Client: The target is the transcription factor Pcc1 from Nitrososphaera, or possibly one domain of it, and the binder is a nanobody.

Target sequence: MKSYRAKIRVSAKSSRVAASIHDALAPDLKRLPKTEGRAAISLKNSDIIFDIETPDIASLRASINSYIRLADASYKCIVTAASNN

Starting nanobody: QVQLVESGGGSVQAGGSLRLSCVASGDISSLGMMGWFRQAPGKEREGVAALSTRTGSAYYADSVKGRFTVSLDNAKNTVYLQMNSLKPEDTALYYCAAAPSLLLNWYRPKWWDYWGQGTQVTVSA

Co-folded model of the target and the binder:
Amino acid sequence: MKSYRAKIRVSAKSSRVAASIHDALAPDLKRLPKTEGRAAISLKNSDIIFDIETPDIASLRASINSYIRLADASYKCIVTAASNN
Amino acid sequence: QVQLVESGGGSVQAGGSLRLSCVASGDISSLGMMGWFRQAPGKEREGVAALSTRTGSAYYADSVKGRFTVSLDNAKNTVYLQMNSLKPEDTALYYCAAAPSLLLNWYRPKWWDYWGQGTQVTVSA
Repeated sequence: MKSYRAKIRVSAKSSRVAASIHDALAPDLKRLPKTEGRAAISLKNSDIIFDIETPDIASLRASINSYIRLADASYKCIVTAASNN
Repeated sequence: QVQLVESGGGSVQAGGSLRLSCVASGDISSLGMMGWFRQAPGKEREGVAALSTRTGSAYYADSVKGRFTVSLDNAKNTVYLQMNSLKPEDTALYYCAAAPSLLLNWYRPKWWDYWGQGTQVTVSA
């Protein structure tokens, strides 16, 4: 079986910001649709790493778009919370 | 390397309770997720419950929601599965599992890195 893989590294300005974005994604796992491929999210220093594997290119593109949106939303929530303190 | 050792399995009548324990050792600081799987004879291994080791966010299979609770004791490096209102359908070999990442498909065994040897749970009518 052929598989299509992508590894996305999102570099935050600090390890604290990276950890906050990463940890905010945990509640969203419950809301994501079930998928046949692998989707793993790792935290390494100031980097958040998405490791994605899908059975076809269209699914890979859709997954990349979804996870980037999720990371952006998590970042915006964190920035908004910090601004309102 | 991470080692996982389960305990707490046994036999109980329907409606009873059991608490499973899984002690983790080795490079446990690298773990992002821990969880429980089960396999009944002639069936595929299926996800039961999991949690994020960083945040404590918990995830459950629909068949166990409201009856089972997963928790982590960081001081003891031990993950627990509290099983209440047990049914004969819960009879299975229960496995502890761990991974270095958050897994969106947590309920699929294929993506988990570390496994225990399993502990048997038997629920009689």

Where is the binding site?

Consultant: It spans a target helix carrying His22, Asp23 and Ala26, the loop that follows, and the strand from Ala39 to Leu43. The nanobody meets it with CDR2 and CDR3. Numbering is sequential along each chain, not by an antibody scheme.

All structures here are computed, and each outcome reflects how a model rates the predicted interface, with nothing measured. Substitutions are always in the nanobody, and each variant is built on and compared with the reference, the best design so far.

Client: What happens with Tyr59 to Leu, Leu102 to Tyr and Trp111 to Leu together?

Consultant: That variant ranks far worse, with no reliable pose. In the reference, Tyr59 hydrogen-bonds to the backbone of target Ala26, Leu102 rests against the target's His22, Ala26 and Leu29, and Trp111 covers its Gly37 and Arg38. The effects of the three substitutions cannot be separated.

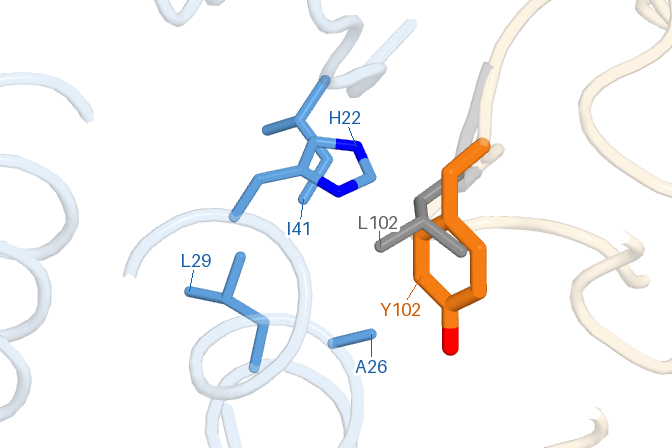
Leu102 to Tyr near target His22, Ala26, Leu29 and Ile41, with the old side chain gray, the new one orange and target residues blue. In every panel, a dashed line is a polar contact in that particular model; the description keeps to bonds found in a majority of the models.

Client: And Met33 to Leu, in CDR1?

Consultant: The ranking is about the same, so Met stays. It only grazes target Leu29, and Leu makes no lasting contact. Nanobody Ser101 also stops packing on target Ala40, at no evident cost.

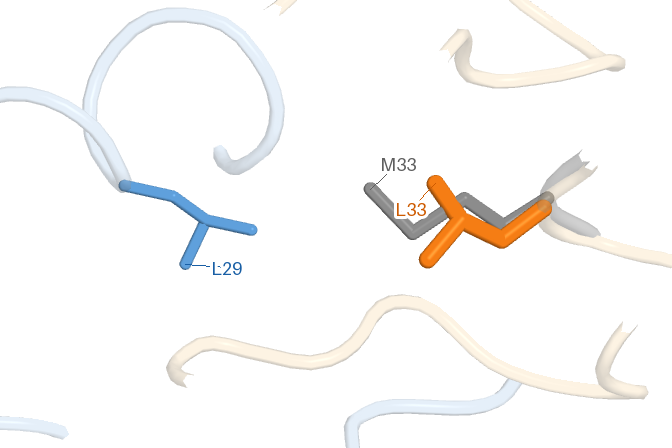
Met33 to Leu, with target Leu29.

Client: What about Arg54 to Ser, Ser101 to Met and Leu103 to Tyr?

Consultant: Together they rank far worse, and the model cannot place the nanobody with confidence. Ser cannot keep Arg54's salt bridge to target Asp23, and the other two positions put larger side chains by target Ala40. Any of these could contribute.

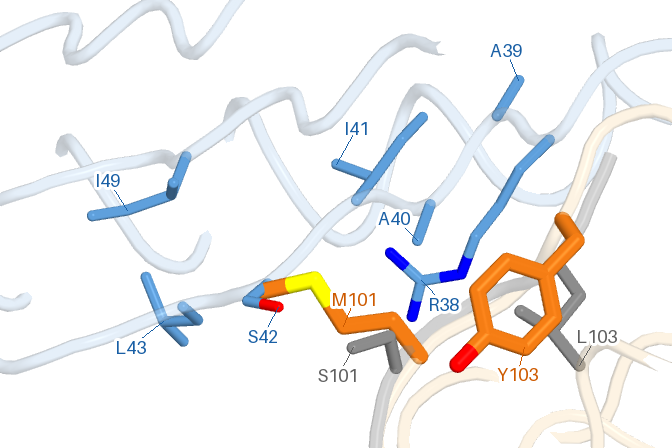
Leu103 to Tyr and Ser101 to Met, overlaid on the reference pose beside target Arg38 to Leu43.

Client: Arg54 to Ile, by itself?

Consultant: It ranks far worse, with no dependable pose. This CDR2 arginine both packs against target Asp23 and pairs with its negative charge. Ile offers a carboxylate neither charge nor hydrogen bonds, which likely explains the loss.

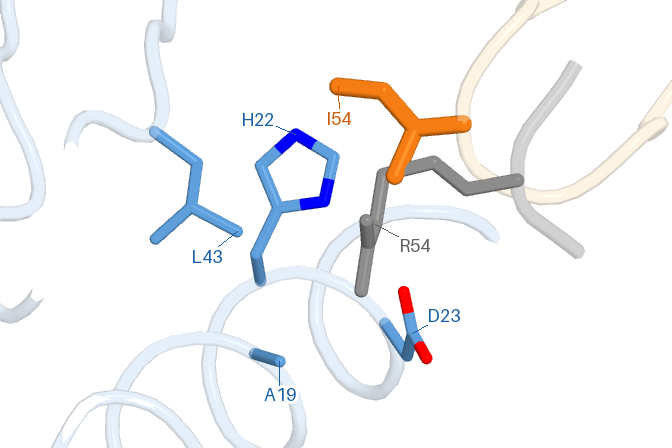
Arg54 to Ile, with target Ala19, His22, Asp23 and Leu43.

Client: How does Ser57 to Thr fare, also in CDR2?

Consultant: It ranks better and becomes the reference. Ser only brushes the target's Ala26 and Pro27, whereas Thr packs against Ala26. Its extra methyl group plausibly fills a small gap over this nonpolar surface.

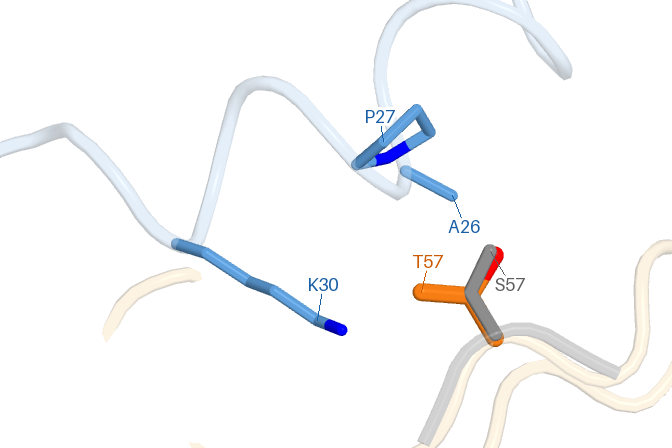
Ser57 to Thr, with target Ala26, Pro27 and Lys30.

Client: And Ser101 to Pro, in CDR3?

Consultant: This ranks better too, and is carried forward. In the current reference, Ser packs on target Ala40 and hydrogen-bonds to target Ser42. Pro keeps the packing but gives up the bond. Its ring may compensate by stiffening the loop just before Leu102, whose backbone pairs with the target strand.

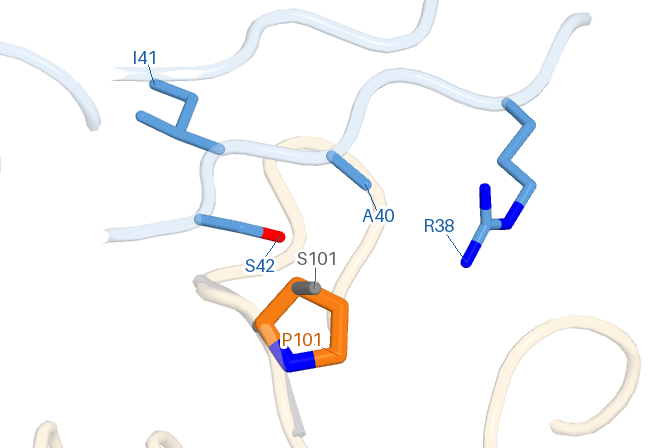
Ser101 to Pro, with target Arg38, Ala40, Ile41 and Ser42.

Client: What if Thr57 to Glu, Leu102 to Phe and Asn105 to Gln are combined?

Consultant: The result ranks far worse and has no trustworthy pose. It puts a charge by target Ala26, enlarges the residue against the helix, and lengthens the side chain that hydrogen-bonds to the target's Thr35 and Gly37. This variant cannot show which matters most.

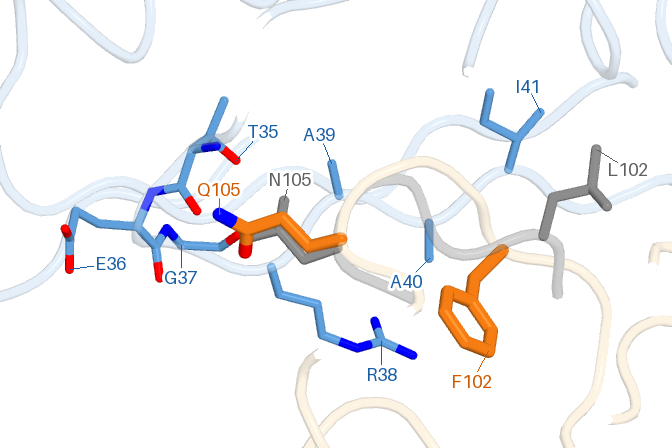
Asn105 to Gln and Leu102 to Phe, overlaid on the reference pose beside target Thr35 to Ile41.

Client: Gly32 to Ser, in CDR1?

Consultant: That one ranks worse. Gly has no steady contact with the target, and Ser just skims target His22. The contacts do not explain the drop, though the loop may need glycine's backbone freedom.

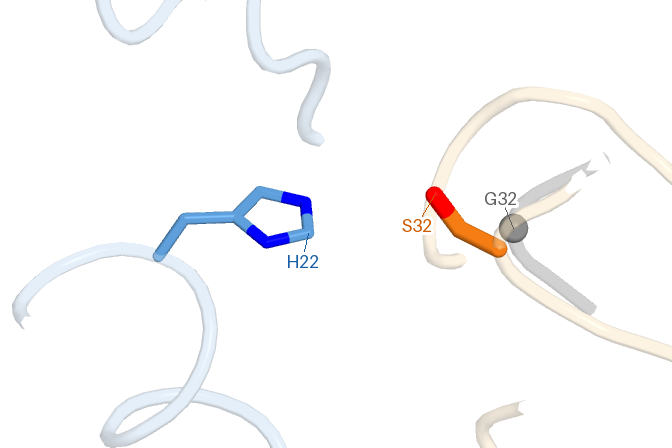
Gly32 to Ser, with target His22.

Client: How about Leu102 to Phe, Leu104 to Met and Arg108 to Asp?

Consultant: This set ranks far worse, leaving the pose uncertain. The two leucines make backbone hydrogen bonds to the target's Ile41 and Ala39 while packing against nonpolar residues. Arg108 only lightly touches target Thr35 and Glu36, though Asp would bring like charges together. No single substitution can be blamed.

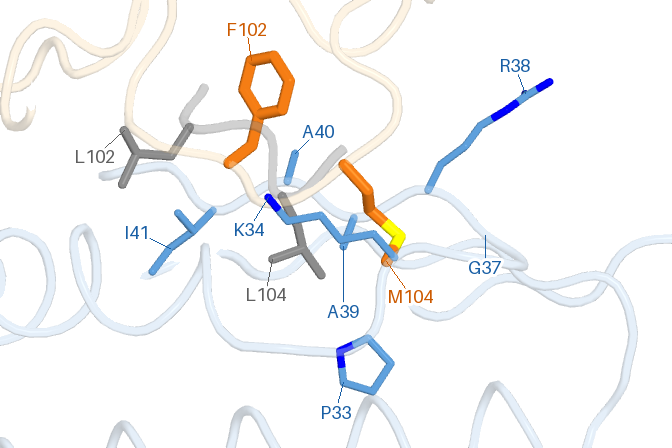
Leu104 to Met and Leu102 to Phe, with target Pro33, Lys34 and Gly37 to Ile41.

Client: And Ser52 to Ala, Leu104 to Val and Tyr107 to Trp?

Consultant: The combination ranks better, and all three enter the reference. Val104 keeps the backbone bond to target Ala39 and the packing on target Leu32 and Ala39, while trading the target's Leu29 for Ile41. Valine's branching suits a strand-like backbone, which may help. Trp107 lies against target Lys34 as Tyr did, and Ala52, like Ser, scarcely reaches target Ala26. The credit belongs to the group.

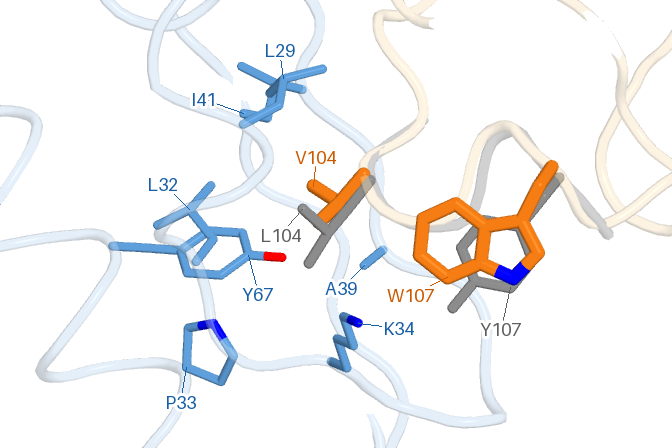
Leu104 to Val and Tyr107 to Trp, with target residues including Leu29, Leu32, Lys34, Ala39 and Ile41.

Client: What does Arg54 to Gln do?

Consultant: It ranks worse. Arg now packs on target Leu43 as well as forming its salt bridge with target Asp23, while Gln makes only glancing contact with Asp23. Alongside the Ile result, this suggests that a neutral polar group replaces only part of what arginine's reach and charge provide.

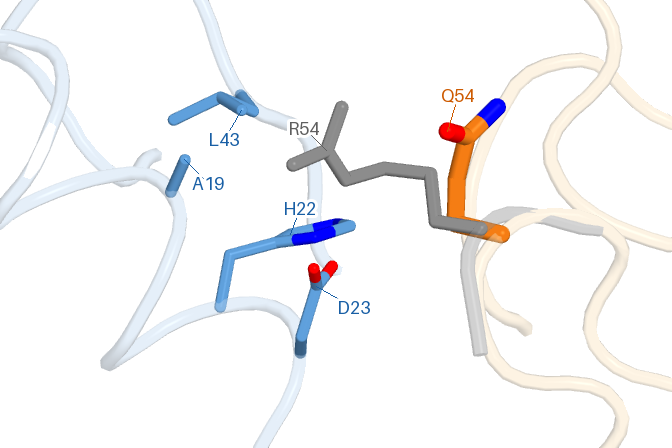
Arg54 to Gln, with target Ala19, His22, Asp23 and Leu43.

Client: Pro100 to Lys, in CDR3?

Consultant: The ranking is essentially unchanged, and Pro is retained. Neither residue has a steady contact with the target, which may be why so different a side chain is tolerated.

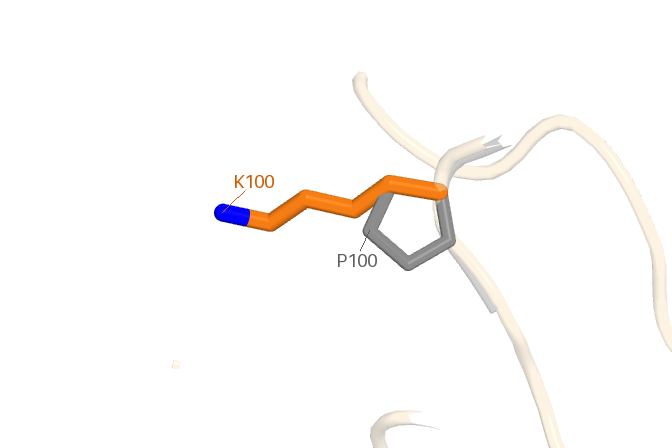
Pro100 to Lys, with no target residue close enough to draw.

Client: And Ser29 to Phe, in the nanobody's CDR1?

Consultant: It ranks better, so Phe29 joins the reference. Neither Ser nor Phe touches the target consistently, so the contacts leave the gain unexplained. An effect on the nanobody's own loop packing is one possibility.

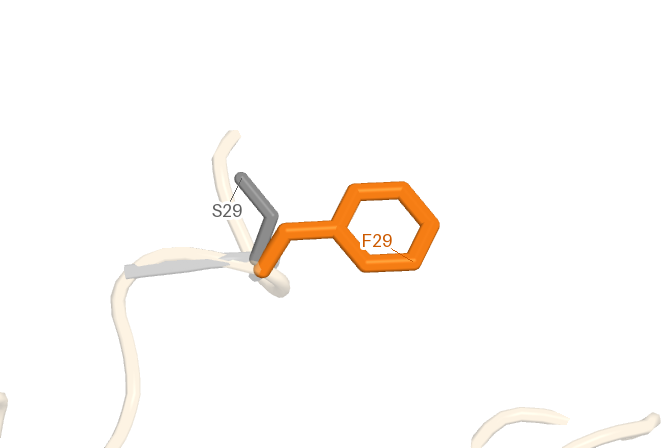
Ser29 to Phe, with no target residue near enough to show.

Client: What about Leu102 to Tyr alone?

Consultant: The variant ranks worse. Tyr keeps Leu's packing on target His22 and Ala26 and its backbone bond to target Ile41, and adds packing on the target's Leu29 and Ile41. However, nanobody Arg54 loses its contact with target Leu43. The larger ring may disturb its neighbours, so touching more of the target need not improve the fit.

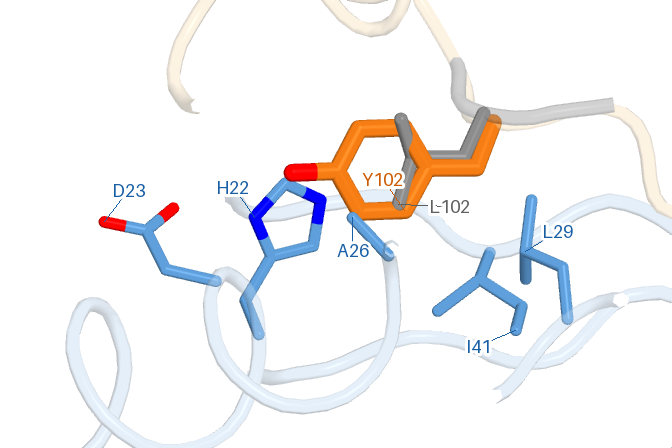
Leu102 to Tyr, with target His22, Asp23, Ala26, Leu29 and Ile41.

Client: Suppose Arg54 to Ser, Thr57 to Ser and Asn105 to Leu come together?

Consultant: They rank far worse, and no convincing pose emerges. Gone are the charge facing target Asp23, the methyl by target Ala26 and Pro27, and the amide that bonds to the backbone of target Thr35. Each loss is a plausible cause.

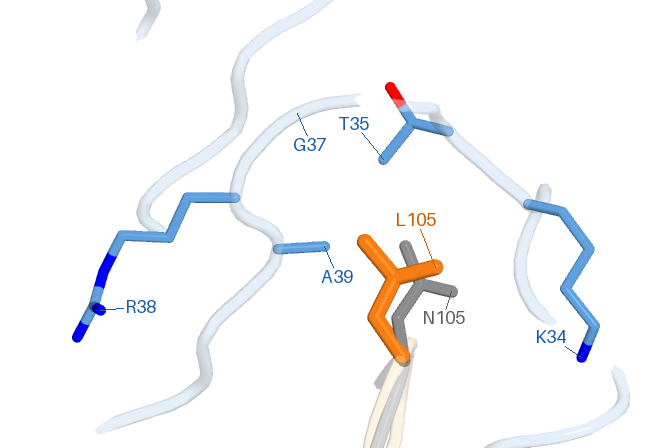
Asn105 to Leu, overlaid on the reference pose beside target Lys34, Thr35, Gly37, Arg38 and Ala39.

Client: Thr57 to Glu, on its own?

Consultant: Even alone it ranks far worse, without a reliable pose. Thr nestles against the target's Ala26 and Pro27, which offer no positive charge to balance a carboxylate. Since Ser is tolerated and Thr preferred, the spot seems to suit a small, neutral residue.

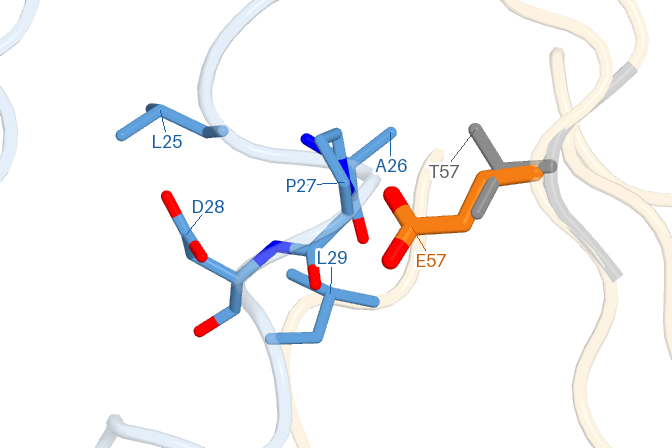
Thr57 to Glu, overlaid on the reference pose beside target Leu25 to Leu29.

Client: And Asn105 to Thr?

Consultant: That ranks far worse, and the pose shifts. Asn hydrogen-bonds to the backbone of target Thr35, while the shorter Thr only brushes the target's Thr35 and Gly37. CDR2 suffers too: Arg54, Thr57 and Tyr59 lose their packing on target Leu43, Pro27 and Leu29, respectively. The amide appears to help position the whole nanobody.

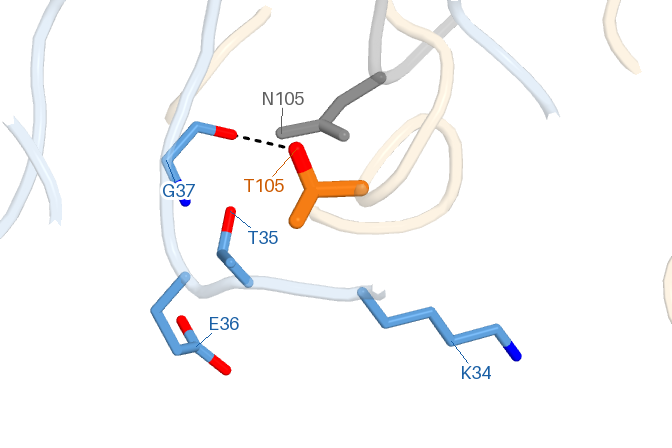
Asn105 to Thr, with target Lys34, Thr35, Glu36 and Gly37.

Client: What does Tyr59 to Thr give?

Consultant: A variant that ranks far worse and cannot be placed confidently. Tyr packs against target Leu29 and hydrogen-bonds to the backbone of target Ala26. Thr also has a hydroxyl, but probably lacks the reach for either role.

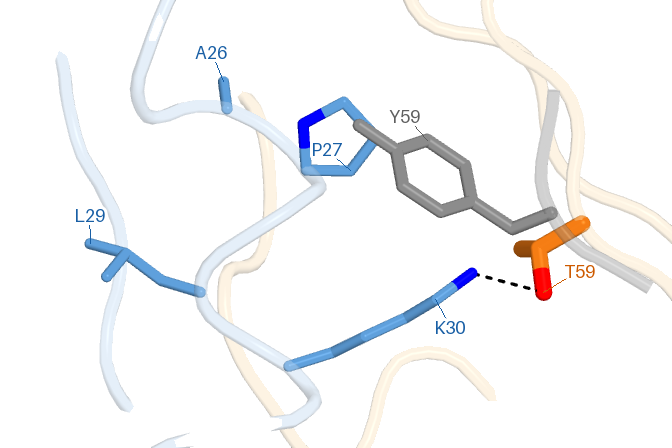
Tyr59 to Thr, with target Ala26, Pro27, Leu29 and Lys30.

Client: Which design is best overall?

Consultant: The one carrying Ser29 to Phe, Ser52 to Ala, Ser57 to Thr, Ser101 to Pro, Leu104 to Val and Tyr107 to Trp. It ranks far better than the start, and its predicted interface is confident.

Final nanobody: QVQLVESGGGSVQAGGSLRLSCVASGDIFSLGMMGWFRQAPGKEREGVAALATRTGTAYYADSVKGRFTVSLDNAKNTVYLQMNSLKPEDTALYYCAAAPPLLVNWWRPKWWDYWGQGTQVTVSA

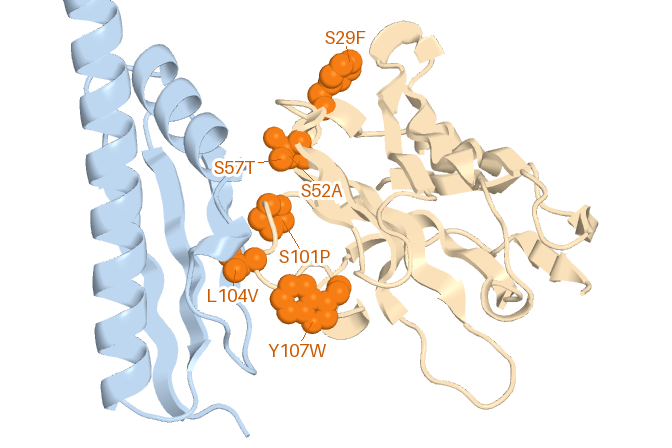
The final complex, with the target pale blue, the nanobody pale orange and side chains that differ from the start as orange spheres.

Client: So what does this target want from a binder?

Consultant: In CDR2, the predictions favor a long, positive Arg54 against target Asp23, a small, neutral Thr57 on target Ala26 and Pro27, and Tyr59, with its ring on target Leu29 and a hydrogen bond to the helix backbone.

In CDR3, they favor backbone pairing with the target's Ile41 and Ala39 through aliphatic residues, Leu102 and Val104, preceded by Pro101. Asn105 supplies an amide for the backbone of target Thr35. Trp107 and Trp111 cover the target loop around Lys34 and Arg38, though neither they nor Val104 are tested singly. In CDR1, Gly32 and Phe29 are preferred without steady target contact.

The predictions argue against removing the charge at nanobody position 54, placing an acid at 57, shortening the side chains at 59 or 105, or putting an aromatic ring at 102.